# An antibody Fv against a bacterial GCN5-related N-acetyltransferase

The starting design is an antibody Fv whose heavy chain lies along a helix of the target, a bacterial GCN5-related N-acetyltransferase. Its light chain covers the loop after that helix and the neighbouring strands.

Target sequence: MIHIRPADKRDAPTVFPWRNSENVRKSSLSSQKINWEAHNAWFNASLLSQEKRLFMIESQNMAVGCLRFDFLENDAVEISIYLDPLQCGKGYGKEGLLQGIAWLSNAGFNFKKIIAKILPENVISKALFQSVGFNPKYEVFELELT

Starting design: VH: QVQLQESGAEVMKPGASVKISCKATGYISTNGIYEWVKQRPGHGLEWIGEIFPSNNYIYYNEKFKGKATFTADTSSNTAYMQLSSLTSEDSAVYYCARKVNRNYYWGQGTTLTVSS VL: DIELTQSPATLSVTPGDSVSLSCRASQSVRKNLHWYQQKSHESPRLLIKYASELDSGIPSRFSGSGSGTDFTLSINSVETEDFGMYFCQQVRGKPITFGGGTKLEIK

The predicted pose of the binder on its target:
């Protein structure tokens, strides 16, 4: 059984290695690891932002993941999930998403859809989000210019 | 069709604690968020915070951290707010409200009087 | 915190007048603003949700408009039952906040 709770600044060290995972780094312009100072600044700014909501996913008082909601233009909310790599395969991702979506749906925000941005090669995340009812919509192709 | 019934008026001495209840009845979803609001004459409405019992999400307005504590009993559809270390500034009407999707329901209010 | 400023503080009118009440937010709340009526010794009554959506059972003489930081509650042809306090509430940012209120009173 898991539950979610609002994140606070003491969670930044816990989330750091999850966010610094190979999957997250592949989505940046640089393949280099995120340094602690940049992560801590981002994390604390996210806690203060009215356009973001951060939650910890906990099992038996142990942090197993982090949920993030980003409130976007045009009545959309982006959801992101970071799991402890050592806690994968235990259903925590699915249950965390379901509980986060339940909270979001009842919190009284004015929005029309929830989106997830998933890299084409991330088959694990695709399966996870499809398991809670997300459907793929489109792909983004880029041409890099020098 | 959803009704919120708060506990009755309270008269308390400074330094005491009080626990106000908010019971939801009627056709109710298990996924409701309970909110608490303070109203003093001349001070308008102040949001104290909220609790989502389904996943133990709690958020306190910073002004009320250490003053208010939220709990809930999902089996009885009842939310509770405890106010501690009461002072005359805590004399007010306290409302609970319940939010489900785009619907809002308000309790009748609980009048708290703190006097020596 | 997102501050809500309501104006005027008091509005004195004769039944049959049409009025507009203003609510201004210190930062954008998009459409996440509600309007309440509160009569003496009663709980708040939701009138308008999400800036412009009339709540169930509210008379059509009430309407809301606005987005971002500037919002208006309009009452066409005020009736005697409409006198009381009116509050705006933003639900975009935490903590959730209310305006200071506008008292609508008989002239």
């Amino acid at each position: 059984m898991i539950h979610i709770r609002p994140a606070d600044k003491r969670d930044a060290p816990t989330v750091f290695p999850w966010r610094n995972s190979e999957n997250v780094r592949k989505s940046s312009l640089s393949s280099q690891k995120i340094n602690w100072e940049a992560h801590n600044a981002w994390f604390n700014a996210s806690l203060l932002s009215q356009e973001k909501r951060l939650f910890m996913i906990e099992s038996q008082n142990m942090a197993v993941g982090c949920l993030r909601f980003d409130f976007l233009e045009n009545d959309a909310v982006e959801i992101s999930i970071y799991l402890d790599p050592l806690q994968c395969g235990k259903g925590y991702g699915k249950e965390g998403l379901l509980q986060g979506i339940a909270w979001l749906s009842n919190a009284g925000f004015n929005f029309k859809k929830i989106i997830a941005k998933i890299l084409p090669e991330n088959v694990i995340s695709k399966a996870l989000f499809q398991s809670v009812g997300f459907n793929p919509k489109y792909e983004v192709f880029e041409l890099e210019l020098t | 069709q959803v009704q919120l019934q708060e506990s009755g008026a309270e008269v308390m001495k400074p330094g005491a604690s009080v626990k106000i209840s908010c019971k939801a009845t009627g056709y109710i979803s298990t996924n409701g968020i309970y909110e608490w609001v303070k109203q003093r004459p001349g001070h308008g409405l102040e949001w104290i915070g909220e609790i989502f019992p389904s996943n133990n999400y709690i958020y306190y307005n910073e002004k009320f951290k250490g003053k208010a504590t939220f709990t809930a009993d999902t089996s009885s559809n009842t939310a509770y707010m405890q106010l501690s270390s009461l002072t005359s500034e805590d004399s007010a009407v306290y409302y609970c409200a319940r939010k489900v999707n785009r619907n809002y329901y308000w309790g009748q209010g609980t009048t708290l009087t703190v006097s020596s | 915190d997102i501050e809500l400023t309501q104006s005027p503080a008091t509005l004195s009118v004769t039944p049959g007048d049409s009025v507009s009440l203003s609510c201004r937010a210190s930062q954008s709340v998009r459409k996440n603003l509600h309007w309440y009526q509160q009569k003496s010794h009663e709980s708040p009554r939701l009138l308008i949700k999400y800036a412009s959506e009339l709540d169930s059972g509210i008379p059509s003489r009430f309407s809301g408009s606005g987005s971002g930081t500037d919002f208006t509650l309009s009452i066409n042809s005020v009736e005697t039952e409409d006198f009381g306090m009116y509050f705006c509430q933003q639900v975009r940012g935490k903590p959730i906040t209310f305006g200071g209120g506008t008292k609508l009173e008989i002239k």

Numbering runs sequentially along each chain, not by an antibody scheme. All structures and effects on binding here are a prediction model's judgments, not measurements. Each candidate is built on the best design so far, the incumbent, and compared with it.

## The target helix and its flanking loops

What happens with heavy Ile33Phe and Lys99Glu? Heavy Ile33 rests against target Asn106 and Ala107, while heavy Lys99 touches Ala107 and hydrogen-bonds to its backbone. The pair is predicted to be very harmful, leaving no reliable pose. Glutamate may be at fault, since it cannot replace lysine as a donor to a backbone carbonyl.

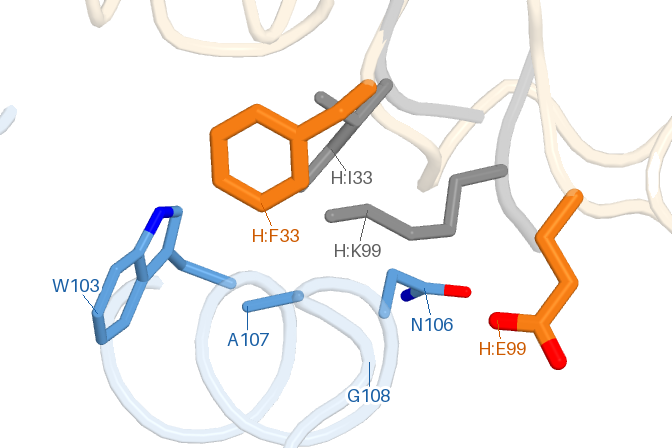
Heavy Ile33Phe and Lys99Glu are overlaid on the earlier pose near target Trp103, Asn106 and Ala107, with old side chains gray, new ones orange and target residues blue. These views use one predicted model apiece and draw its polar contacts as dashes; the text follows the consensus of the predictions, so the two can differ.

How does a candidate with heavy Val100Glu, light Arg30Gln and light Tyr50Glu fare? Heavy Val100 grazes target Asn106. Light Arg30 forms a salt bridge with target Glu51 and bonds to the Leu72 backbone, and light Tyr50 bonds to the target Gly108 backbone while lying against Gly108 and Asn110. The predicted effect is strongly negative, and the model cannot place the antibody with confidence. Giving up both a salt bridge and an aromatic surface is a plausible cause.

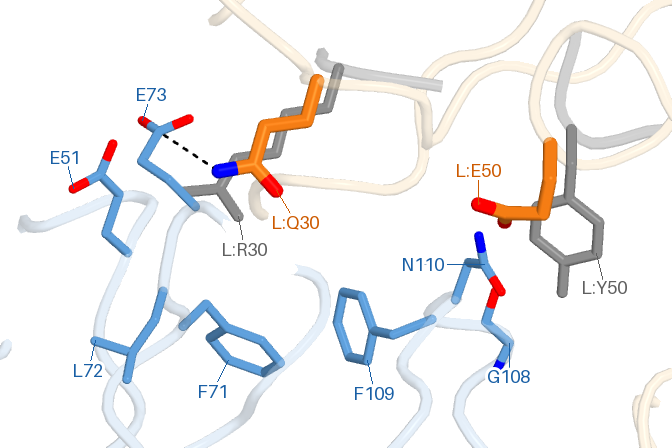
Light Arg30Gln and Tyr50Glu appear with target Glu51, Leu72, Gly108 and Asn110.

What about heavy Ile33Asp, heavy Asn55Ile and light Asn32Gly? Heavy Ile33 lies on the helix, heavy Asn55 touches target Ile4 and Gln99 and bonds to the latter's backbone, and light Asn32 bonds to the target Asn110 backbone. Together they are predicted to be highly harmful, with no dependable pose. Aspartate puts charge at a packing site and glycine removes a side chain, so either could be responsible.

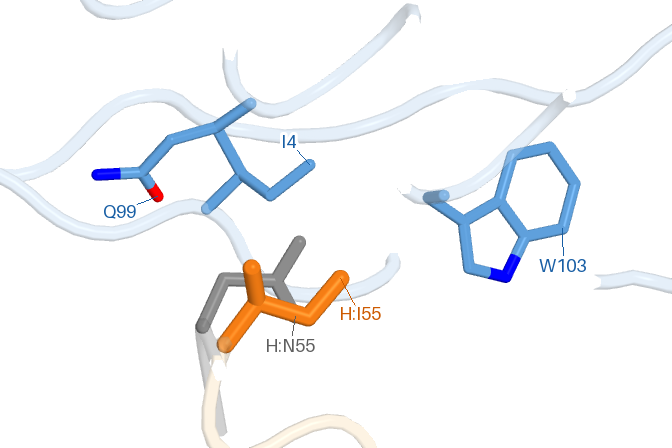
Heavy Asn55Ile is shown beside target Ile4, Gln99 and Trp103.

Where do heavy Asn101Asp, light Arg30Pro and light Lys31Arg lead? Heavy Asn101 bonds through its backbone to target Asn106, light Arg30 pairs with target Glu51, and light Lys31 brushes target Asn110. The predicted effect is severely negative, so the starting design remains the incumbent. No convincing complex emerges, perhaps because proline removes the salt bridge and constrains the loop.

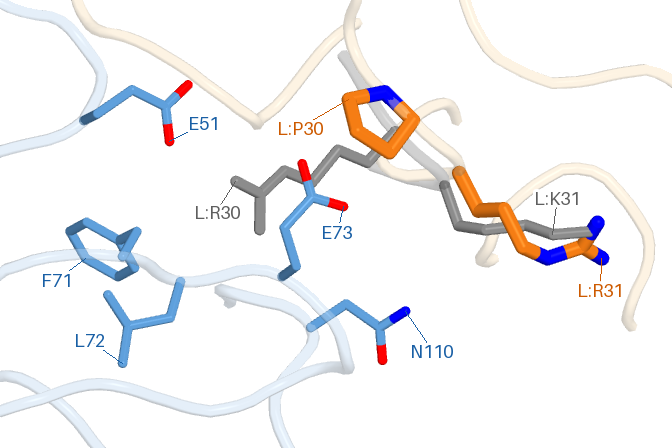
Light Arg30Pro and Lys31Arg are laid onto the earlier pose near target Glu51, Leu72 and Asn110.

## Light CDR3 and the target strands

What does heavy Ile33Phe do alongside light Lys94Asp? Heavy Ile33 contacts target Asn106 and Ala107. Light Lys94 bonds through its backbone to target Gln50, but sits near the similarly charged Arg53. This candidate is predicted to be helpful and becomes the incumbent. Heavy Phe33 keeps the old contacts and reaches target Trp103, while light Asp94 keeps the backbone bond and forms a salt bridge with Arg53. Broader packing and relief of repulsion may both contribute. The result also points toward heavy Lys99Glu as the trouble in the first candidate.

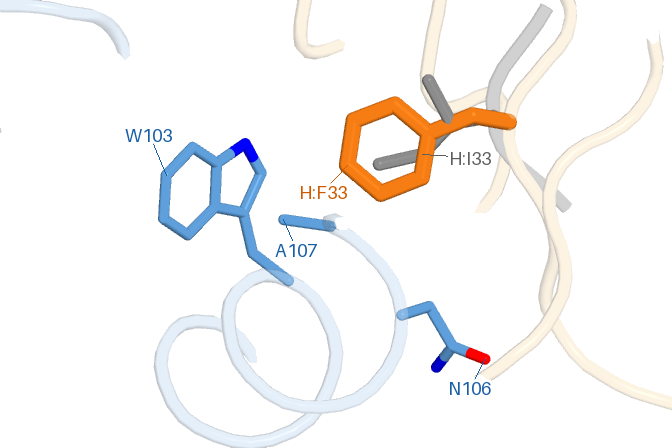
Heavy Ile33Phe is drawn with target Trp103, Asn106 and Ala107.

What is the effect of light Arg92Leu alone? Light Arg92 has a salt bridge to target Glu51, rests on Phe71 and bonds through its backbone to Arg53. The predicted effect is positive, and the substitution is carried forward. Leucine loses the salt bridge, keeps the other contacts and adds target Phe109, while light Arg30 settles against Phe71. With two phenylalanines nearby, this site seems to value nonpolar packing over charge.

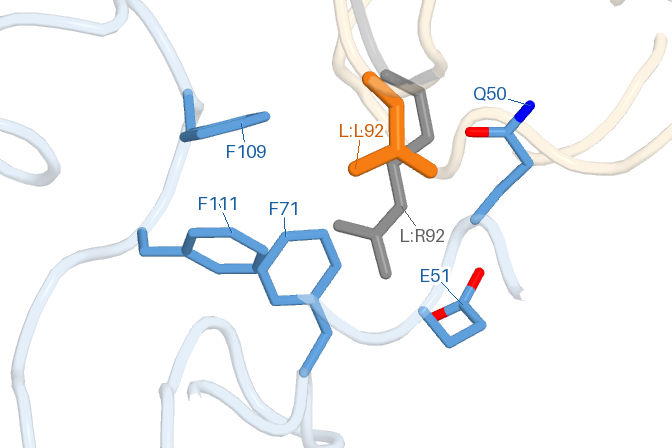
Light Arg92Leu sits among target Glu51, Phe71 and Phe109.

How do light Arg30Gly, Leu92Val and Asp94Gln compare? Light Arg30 engages target Glu51, Phe71 and Leu72, light Leu92 touches target Phe71 and Phe109, and light Asp94 pairs with target Arg53. The combination is predicted to be harmful. Glycine makes no lasting contact, valine keeps Phe109 but misses Phe71, and glutamine meets Arg53 with packing and a hydrogen bond instead of a salt bridge. The loss probably reflects several weakened contacts.

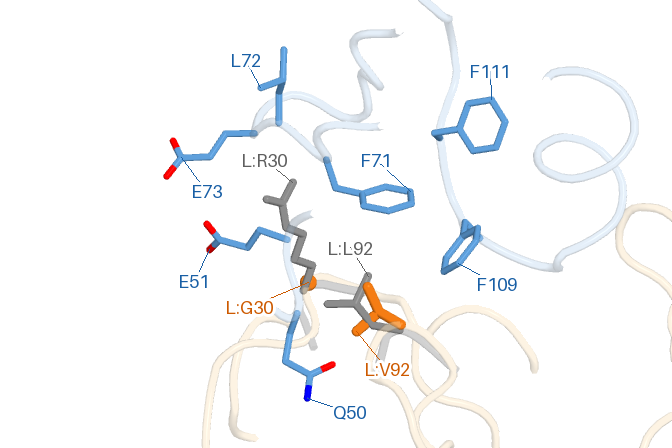
Light Leu92Val and Arg30Gly are shown with target Glu51, Phe71, Leu72 and Phe109.

## Heavy CDR3 and the patch around target Phe71

What follows from heavy Asn55Ile with Asn101Gly? Heavy Asn55 lies against target Ile4 and Gln99, and heavy Asn101 has its backbone bond to target Asn106. The predicted effect is strongly negative, with no trustworthy pose. Glycine could still make that bond but might loosen CDR3, though the two substitutions cannot be separated here.

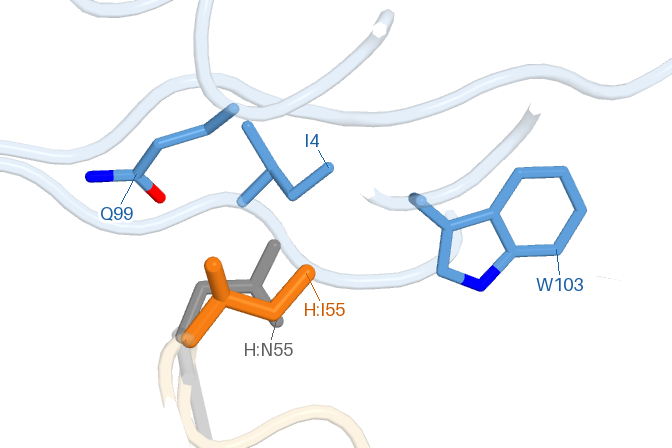
Heavy Asn55Ile is superimposed on the earlier pose beside target Ile4, Gln99 and Trp103.

And heavy Asn101Asp with light Arg30Tyr and Gly93Tyr? Heavy Asn101 bonds to target Asn106, light Arg30 holds target Glu51 and the Phe71 and Leu72 backbone, and light Gly93 skims target Gln50 and Arg53. This set is predicted to be very harmful, and its placement is uncertain. The salt bridge is removed again, and a tyrosine may not fit where glycine was.

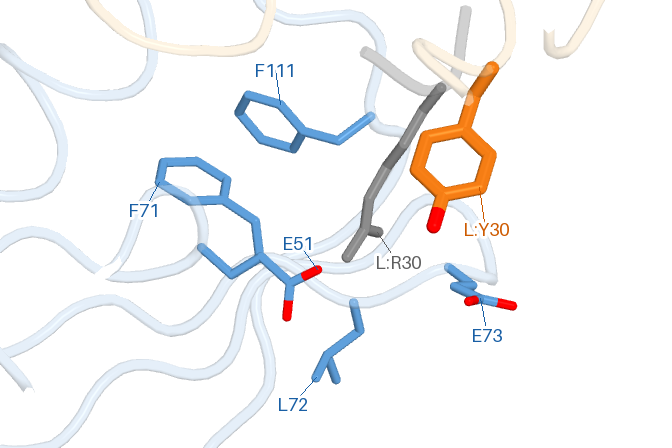
Light Arg30Tyr appears near target Glu51, Phe71, Leu72 and Glu73.

What if heavy Asn101Asp is paired with light Leu92Ile? Heavy Asn101 bonds to target Asn106, and light Leu92 spans target Phe71 and Phe109. The predicted effect is negative, so the incumbent stands. Aspartate preserves the backbone bond, but isoleucine loses contact with Phe71, as does light Arg30. Valine misses that ring too, suggesting that side chains branched near the backbone fit poorly, although a cost from aspartate cannot be excluded.

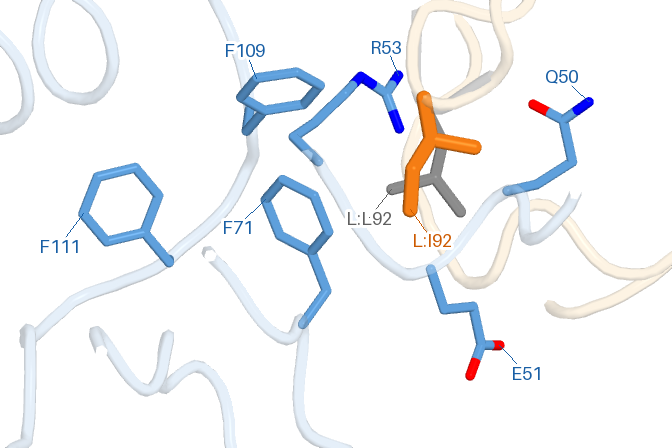
Light Leu92Ile is drawn with target Arg53, Phe71 and Phe109.

What comes of heavy Tyr104Glu, light Tyr50Phe and light Leu92Phe? Heavy Tyr104 only grazes target Gly108. Light Tyr50 covers target Gly108 through Asn110 and bonds to the Gly108 backbone, while light Leu92 touches target Phe71 and Phe109. The trio is predicted to be helpful, making a new incumbent. Heavy Glu104 has no stable contact, and light Phe50 keeps the packing without the hydrogen bond. Light Phe92 lies against target Glu51 and Phe71, leaving Phe109. Its larger ring may fill the site better, but no candidate tests it alone.

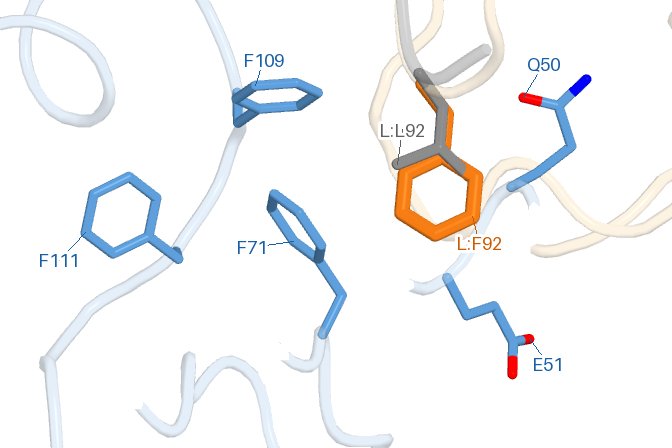
Light Leu92Phe is shown among target Gln50, Glu51, Phe71 and Phe109.

## Heavy CDR2 beside target Trp103

How does the interface respond to heavy Phe33Ile, heavy Asn55Trp and light Lys31His? Heavy Phe33 covers target Trp103, Asn106 and Ala107, heavy Asn55 touches target Ile4 and bonds to the Gln99 backbone, and light Lys31 brushes target Asn110. The predicted effect is heavily negative, and no credible pose remains. Isoleucine probably surrenders the Trp103 contact, and tryptophan may crowd the helix.

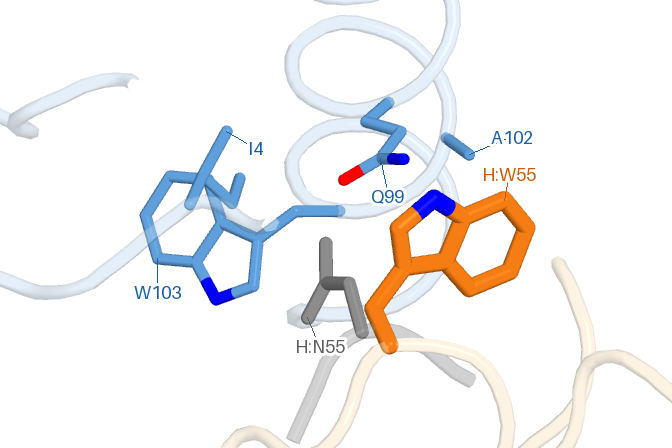
Heavy Asn55Trp appears beside target Ile4, Gln99, Ala102 and Trp103.

What of heavy Asn55Ile with light Phe50Tyr and Pro95Val? Heavy Asn55 meets target Ile4 and Gln99, light Phe50 lies over target Gly108 through Asn110, and light Pro95 has no consistent contact. The candidate is predicted to be helpful and takes over as incumbent. Heavy Ile55 packs against target Gln99 and Trp103, light Tyr50 regains its bond to Gly108, and light Val95 stays clear of the target. Heavy Tyr59 gains target Pro6 and light Gly93 gains a backbone bond to target Arg53, although light Asp94 loses its salt bridge. Credit cannot be divided, but the earlier setbacks with heavy Asn55Ile likely depended on the accompanying substitutions or the surrounding sequence.

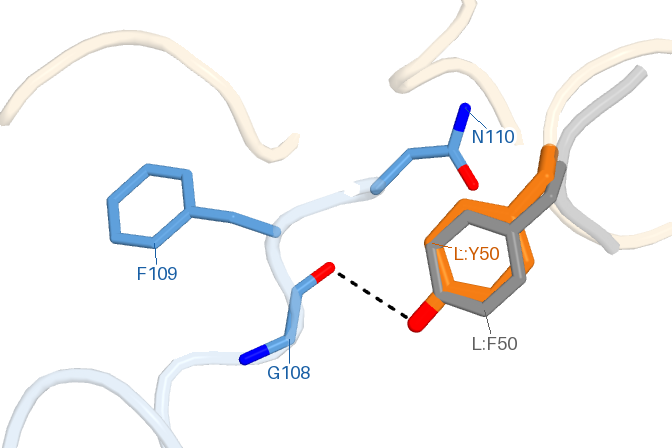
Light Phe50Tyr is drawn against target Gly108, Phe109 and Asn110.

What does heavy Ile55Arg do by itself? Heavy Ile55 rests on target Gln99 and Trp103. The substitution is predicted to be severely harmful, leaving the model unsure where the antibody sits. A long, charged side chain apparently does not suit this spot on the helix.

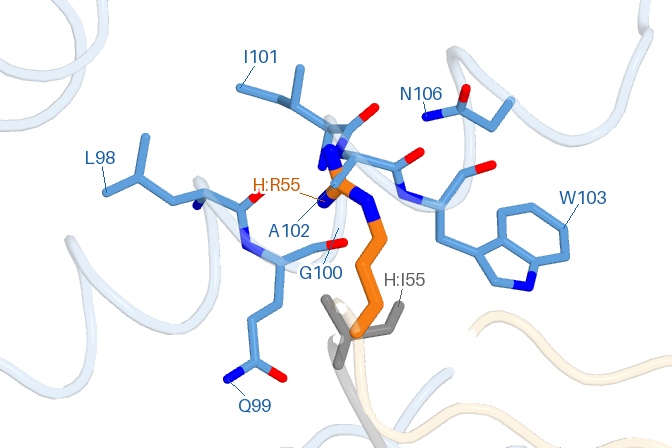
Heavy Ile55Arg is overlaid on the earlier pose near target Gln99, Ala102, Trp103 and Asn106.

## What this target wants

The best design carries heavy Ile33Phe, Asn55Ile and Tyr104Glu with light Arg92Phe, Lys94Asp and Pro95Val. Its modelled interface is confident, and its predicted binding is far better than that of the start.

Final design: VH: QVQLQESGAEVMKPGASVKISCKATGYISTNGFYEWVKQRPGHGLEWIGEIFPSINYIYYNEKFKGKATFTADTSSNTAYMQLSSLTSEDSAVYYCARKVNRNEYWGQGTTLTVSS VL: DIELTQSPATLSVTPGDSVSLSCRASQSVRKNLHWYQQKSHESPRLLIKYASELDSGIPSRFSGSGSGTDFTLSINSVETEDFGMYFCQQVFGDVITFGGGTKLEIK

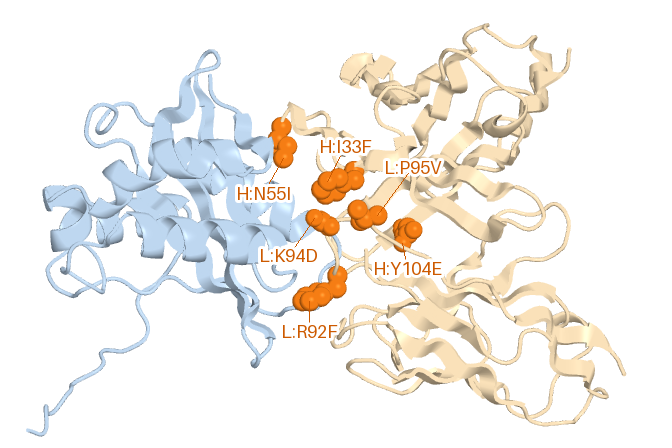
The whole final complex is shown with the target pale blue, the binder pale orange and side chains that differ from the start as orange spheres.

Around target Trp103, the predictions favor aromatic rings at heavy 33, 52 and 57, the last two unchanged throughout, and a compact, uncharged side chain such as isoleucine at heavy 55. At the end of the helix and the following loop, they favor keeping the hydrogen bonds from heavy Lys99 and Asn101 and light Asn32 and Tyr50, though phenylalanine is tolerated at light 50.

On the strand side, they favor light Arg30, which finally pairs with both target Glu51 and Glu73, and leucine or phenylalanine at light 92 to reach target Phe71. Aspartate appears preferable to lysine at light 94, near target Arg53, even though its salt bridge does not persist.

The clearest thing to avoid is arginine at heavy 55. On evidence from combined substitutions, the predictions also discourage replacing light Arg30 or heavy Asn101, acids at heavy 33 or 99 or light 50, tryptophan at heavy 55, and valine or isoleucine at light 92.